Researcher: The target is the cyanophage baseplate Pam3 plug gp18 domain-containing protein: MTISLIPLEQDPYKSYRVTLDGESYDVVVQYNQRLINQTSTNKNFLPESADSFTISVALTGSDPILKTSLKTNRDILGPYKYREGCPQGTLILRDTAADANLVDGKLYAPERVSYEGIGTRFLLLYESEE

The starting design is an 81-residue minibinder: HLSEKEYRLYSYILRDRVEMLRILIRIAKQLQGKHPDVVKLLKSRMRDHARIIEKLKPLVEYDKKEIREVLKAFRKALRSQ

Here is the predicted structure of the unmutated complex.
Amino acid sequence: MTISLIPLEQDPYKSYRVTLDGESYDVVVQYNQRLINQTSTNKNFLPESADSFTISVALTGSDPILKTSLKTNRDILGPYKYREGCPQGTLILRDTAADANLVDGKLYAPERVSYEGIGTRFLLLYESEE
Amino acid sequence: HLSEKEYRLYSYILRDRVEMLRILIRIAKQLQGKHPDVVKLLKSRMRDHARIIEKLKPLVEYDKKEIREVLKAFRKALRSQ
Repeated sequence: MTISLIPLEQDPYKSYRVTLDGESYDVVVQYNQRLINQTSTNKNFLPESADSFTISVALTGSDPILKTSLKTNRDILGPYKYREGCPQGTLILRDTAADANLVDGKLYAPERVSYEGIGTRFLLLYESEE
Repeated sequence: HLSEKEYRLYSYILRDRVEMLRILIRIAKQLQGKHPDVVKLLKSRMRDHARIIEKLKPLVEYDKKEIREVLKAFRKALRSQ
């Protein structure tokens, strides 16, 4: 079992060329801030869906195999494993903060992936079977 | 003394931090020599997890052998370059 890092940067749009399972992929991470507020008439809408990361994975030179929201604690590839060219390992965003869900002994929902934490607090990792 | 709800919460947190510390140790070992700035950050994160484990360990019943093993691995990982 091998773990590799995709070293994300604090950039609103960046493509990372990486090797997954011996093949070349382009992983695109995009930060989308407050676009919903520009298209919504709801004056009380909270910005939860306005500040988000998306991730796409493509074989280099091909259309994306997947494009989805970038969230912690799940295998990003899991729902797409049956698609041609999908890497077969685990692609996961890890929140490395020790106090991420602990405030005065109380647990709460995982925090959103923050722009400030990309690449430091939130690490994108690929775990291969071999 | 803890209430039943507090005990269950602290038990869950302790288990989660032990698991995450184990994961961080493995990540740092795999990245050793490749990403020195990330490994340095990971060692700092490991120390934070170990601190929380030490604080919670006396408050709840947990597999003491598992805690000793992960803390031993943590200290060994800090000595590694």

Where does it sit?

Modeller: Two binder helices lie across the target's N-terminal strand (Ile3, Leu5), another strand (Leu123, Leu125), and the loop from Thr96 onward. Every structure and outcome here is computed, so effects on binding are presumably sensible estimates, not measurements.

Researcher: What does Met20Tyr do, in the binder's first helix?

Modeller: The predicted effect is neutral. Methionine only grazes target Arg94 and Asp95, while tyrosine hydrogen-bonds to target Asn73. That brings no clear advantage, so the starting design remains the incumbent.

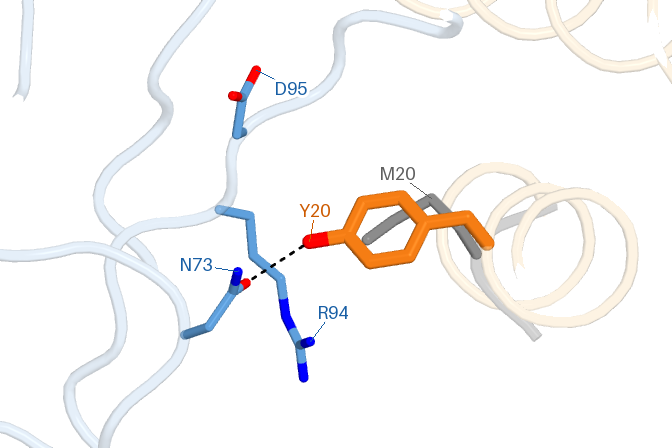
Met20Tyr near target Asn73, Arg94 and Asp95, with the old side chain gray, the new one orange and target residues blue. Here and below, any dashes link polar atoms that lie close in one sampled model; the description keeps to bonds found in a majority of the models.

Researcher: And Leu31Tyr, late in that helix?

Modeller: Its predicted effect is negative. Tyrosine still rests on target Leu5 and adds a hydrogen bond to its backbone. Despite other gains, including a salt bridge, binder Leu24, Gln30 and His35 lose packing, perhaps because the ring disturbs the fit. Leucine stays.

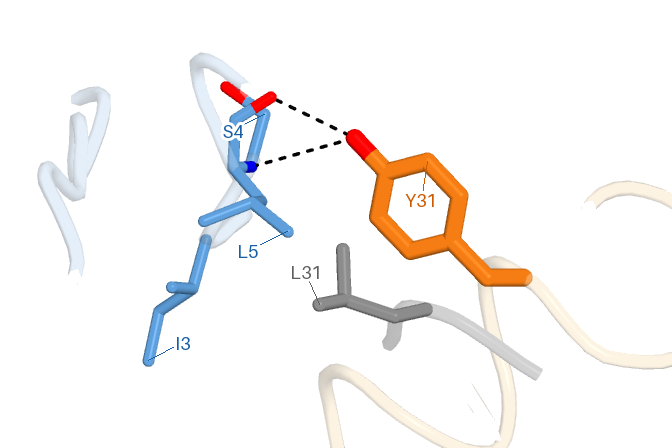
Leu31Tyr with target Ile3, Ser4 and Leu5.

Researcher: What about Leu9Glu, early in the same helix?

Modeller: The predicted effect is positive, making this mutant the incumbent. Leucine lay against target Gly105, whereas glutamate just brushes Lys106, and binder Val38 gains contact with target Leu123. An acid may suit the edge beside a lysine, though no salt bridge appears.

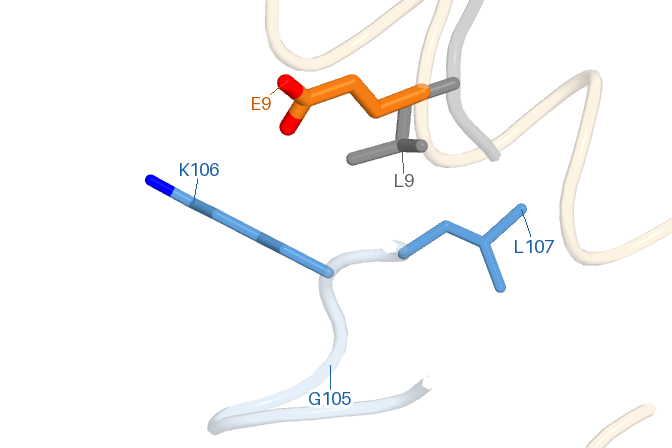
Leu9Glu with target Gly105, Lys106 and Leu107.

Researcher: How does Ile13Glu/Leu31Val compare?

Modeller: It has a strongly negative predicted effect and is dropped. No reliable binding arrangement emerges. Ile13 covered target Leu102 and Leu107, and Leu31 covered target Leu5. A charge against leucines or a shortened side chain could each be responsible.

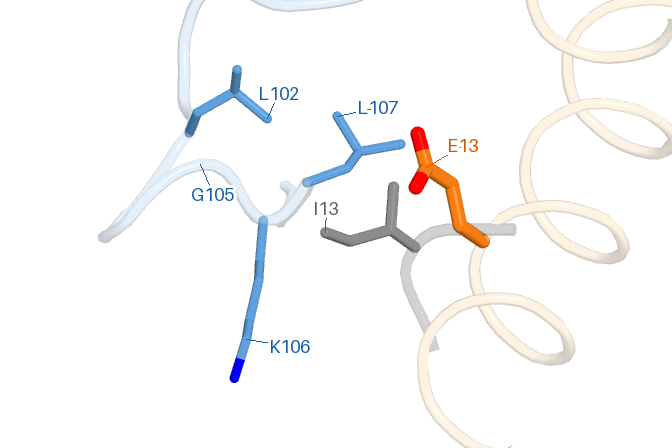
Ile13Glu with target Leu102, Gly105, Lys106 and Leu107.

Researcher: And His35Gln/Asp48Glu, in the connecting loop and second helix?

Modeller: The predicted effect is strongly negative, so the incumbent stands. Histidine leaned on target Leu5, but glutamine only skims Pro7. Either acid at 48 hardly reaches target Ala98. The binder shifts, and its Val38 leaves target Leu5 and Leu123. Losing the histidine ring is a plausible cause, but it is not isolated.

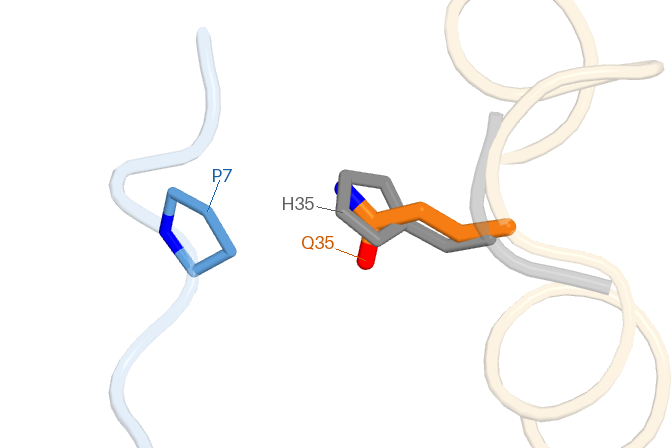
His35Gln near target Pro7, with the old binder laid onto the new pose.

Researcher: What comes of Ile23Leu/Arg45Tyr, one in each helix?

Modeller: A large negative effect is predicted, and neither is kept. The binder's placement becomes uncertain. Ile23 lay against target Arg94, while Arg45 both touched and hydrogen-bonded to target Thr96. A rigid ring may be unable to mimic flexible arginine, though the leucine could also matter.

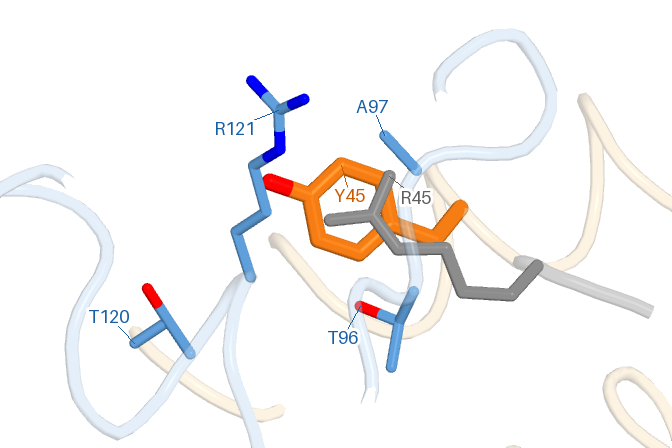
Arg45Tyr with target Thr96, Ala97, Thr120 and Arg121.

Researcher: And Arg26Tyr/Leu41Ala?

Modeller: The predicted effect is negative, leaving the incumbent in place. Arginine contacted target Met1 and Ile3; tyrosine keeps Ile3 and hydrogen-bonds to the Met1 backbone. Alanine gives up leucine's contact with target Thr120, and binder Gln30 loses its hydrogen bond to target Ile3. Either loss might outweigh the new bond.

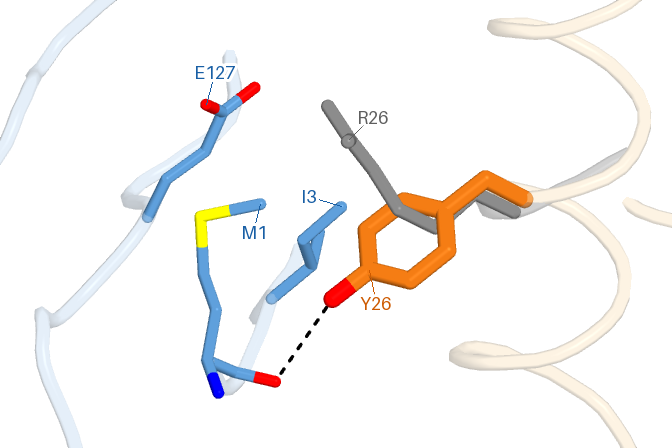
Arg26Tyr with target Met1, Ile3 and Glu127.

Researcher: What about Leu31Ile/Arg45Ile?

Modeller: This mutant is set aside with a strongly negative predicted effect. It finds no dependable position on the target. Isoleucine at 45 cannot make arginine's hydrogen bond to target Thr96, and at 31 its branching near the backbone may fit target Leu5 poorly. Their shares cannot be separated.

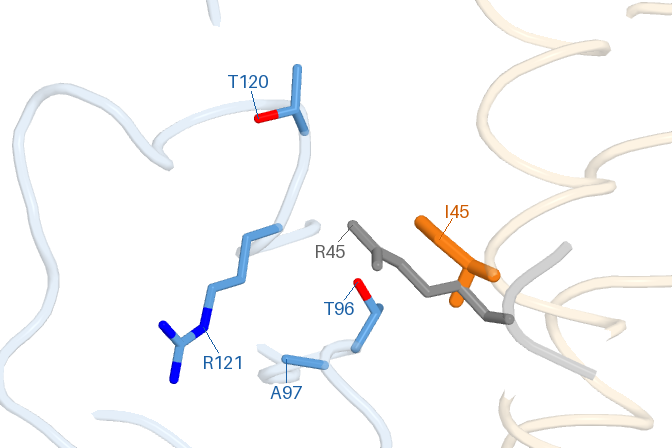
Arg45Ile with target Thr96, Ala97, Thr120 and Arg121.

Researcher: How does Met20Val fare?

Modeller: The predicted effect is negative, so methionine stays. It lightly touches target Asn73 and Asp95, whereas valine makes no lasting contact. Since tyrosine is tolerated, reach may matter here, or valine may suit the helix less well.

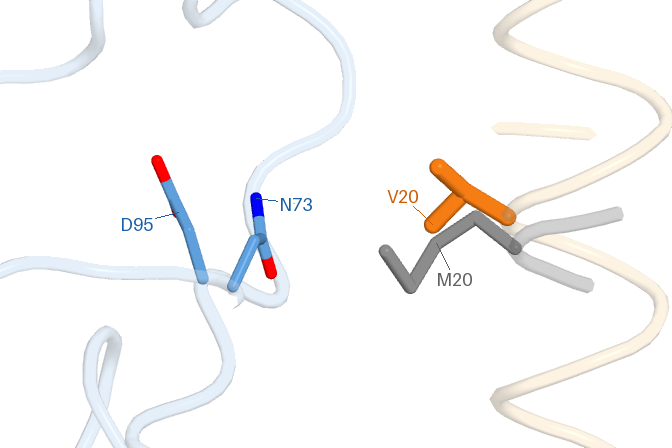
Met20Val with target Asn73 and Asp95.

Researcher: And Leu24Asn, midway along the first helix?

Modeller: Negative is the predicted effect, and leucine is retained. Asparagine trades packing on target Thr96 for a hydrogen bond to its backbone. Some other contacts form, but binder Gln30 loses its bond to target Ile3, and binder Ile52 leaves target Ala98. Nonpolar cover seems preferable here.

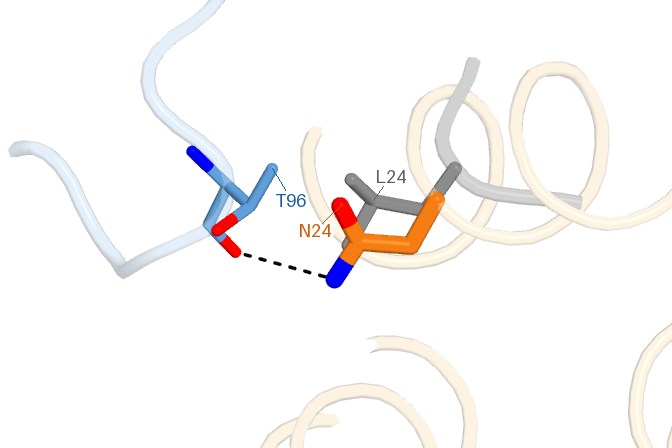
Leu24Asn with target Thr96.

Researcher: What does Gln30Asn/Leu41Gln do?

Modeller: It has a positive predicted effect and becomes the incumbent. The shorter asparagine gives up the hydrogen bond to target Met1 but keeps the packing and backbone bond at Ile3. Gln41 touches target Thr120, as leucine did, and also hydrogen-bonds to its backbone. Binder Leu31 gains target Ser4. Amides plausibly suit these accessible backbone groups, but the credit belongs to the pair.

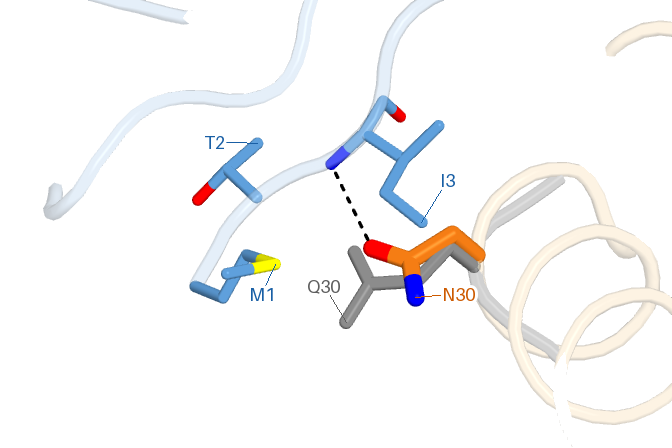
Gln30Asn with target Met1, Thr2 and Ile3.

Researcher: And Ile27Met, in the first helix?

Modeller: The predicted effect is negative, and isoleucine remains. It sits on target Leu125, while methionine reaches Leu123 too. Binder Leu31 loses target Ser4, but other contacts are gained, so the contacts offer no clear explanation.

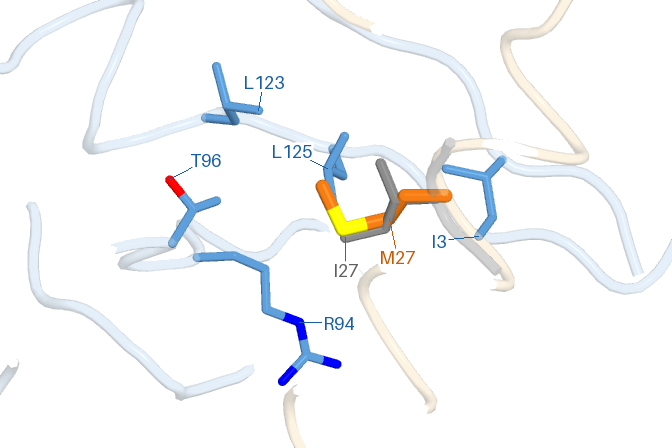
Ile27Met with target Ile3, Arg94, Thr96, Leu123 and Leu125.

Researcher: What about Leu24Gln/Arg26Leu?

Modeller: The pair is discarded, as its predicted effect is negative. Glutamine keeps contact with target Thr96 and adds a backbone hydrogen bond. Leu26 still meets target Ile3 and removes a positive charge near target Arg94. Yet binder Ile52 leaves target Ala98, as with Leu24Asn, hinting that an amide at 24 is unfavorable.

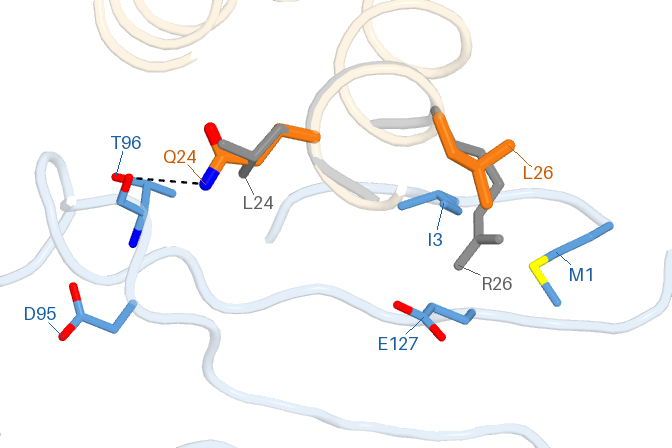
Arg26Leu and Leu24Gln with target Met1, Ile3, Asp95, Thr96 and Glu127.

Researcher: And Tyr12Ile/Asp37Lys, one in each helix?

Modeller: A positive effect is predicted, and this mutant takes over as incumbent. Isoleucine lies on target Leu107, as tyrosine did, and neither residue at 37 steadily touches the target. Binder Arg17 gains a hydrogen bond to the backbone of target Ala100, and binder Met20 meets target Leu102. The smaller side chain may let that loop settle closer, though the charge reversal could contribute.

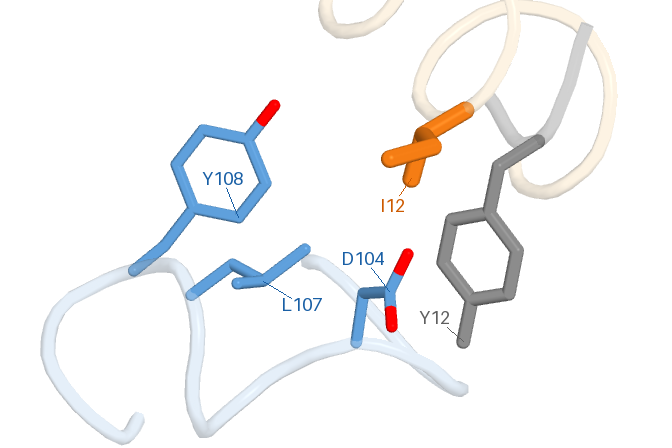
Tyr12Ile with target Asp104, Leu107 and Tyr108.

Researcher: How about Arg17Gln/Glu19Ala?

Modeller: The predicted effect is negative, so the incumbent holds. Arginine lies on target Ala98 and hydrogen-bonds to the backbones of Ala98 and Ala100; glutamine keeps only the Ala98 bond. Binder Met20 loses target Leu102, and binder Arg45 loses its bond to target Thr96. Position 19 makes no stable contact either way, so losing arginine is the likelier cause.

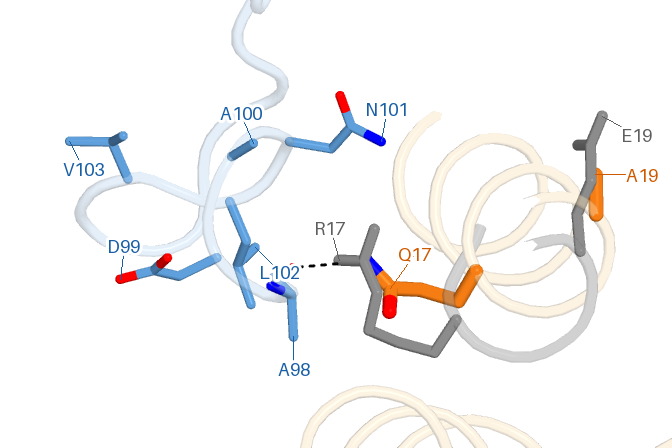
Arg17Gln and Glu19Ala with target Ala98, Asp99, Ala100, Asn101, Leu102 and Val103.

Researcher: And Glu19Met?

Modeller: Its predicted effect is neutral, and it is not adopted. Neither side chain engages the target consistently. Binder Ile13 takes over from Met20 on target Leu102, and binder Arg17 loses its bond to target Ala100.

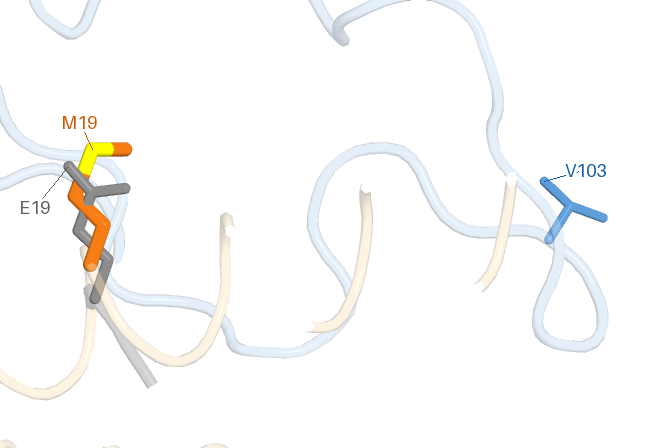
Glu19Met with target Val103.

Researcher: Which design is best overall?

Modeller: The one carrying Leu9Glu/Tyr12Ile/Gln30Asn/Asp37Lys/Leu41Gln. Its modelled interface is confident, and the predicted effect relative to the start is strongly positive. Its sequence is: HLSEKEYREYSIILRDRVEMLRILIRIAKNLQGKHPKVVKQLKSRMRDHARIIEKLKPLVEYDKKEIREVLKAFRKALRSQ

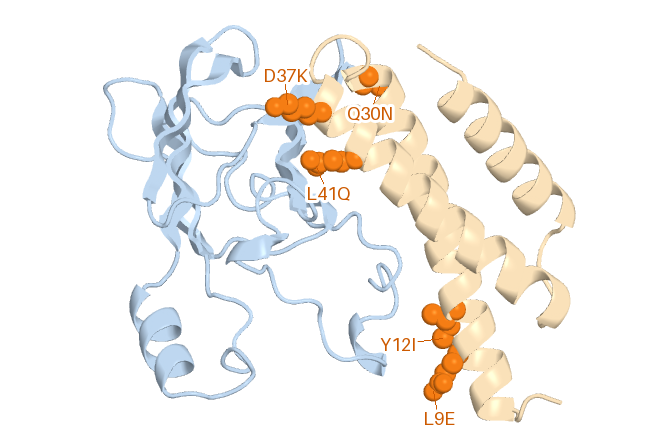
The final complex, with the target pale blue, the binder pale orange and side chains that differ from the start as orange spheres.

Researcher: What does this target want from a binder?

Modeller: The predictions favor nonpolar cover over the target's strands, from binder Ile27, Leu31, Val38 and Leu42 on target Leu5, Leu123 and Leu125, with binder His35 alongside. Binder Leu24 covers target Thr96, while binder Ile12 and Met20 meet target Leu107 and Leu102.

Around that packing, they favor hydrogen-bonding side chains of suitable reach: binder Arg17 to the backbone of target Ala98 and Ala100, Arg45 to target Thr96, and Asn30 to the backbone of target Ile3. Binder Glu9 suits the rim, and Gln41 rests on target Thr120, though its hydrogen bond is absent from the final model.

They disfavor valine at binder position 20, amides at 24, methionine at 27 and tyrosine at 31. Replacing binder Ile13, Arg17, Arg26, His35 or Arg45 also looks risky, although that evidence comes only from paired replacements. An added hydrogen bond is no assurance of better predicted binding when the surrounding packing suffers.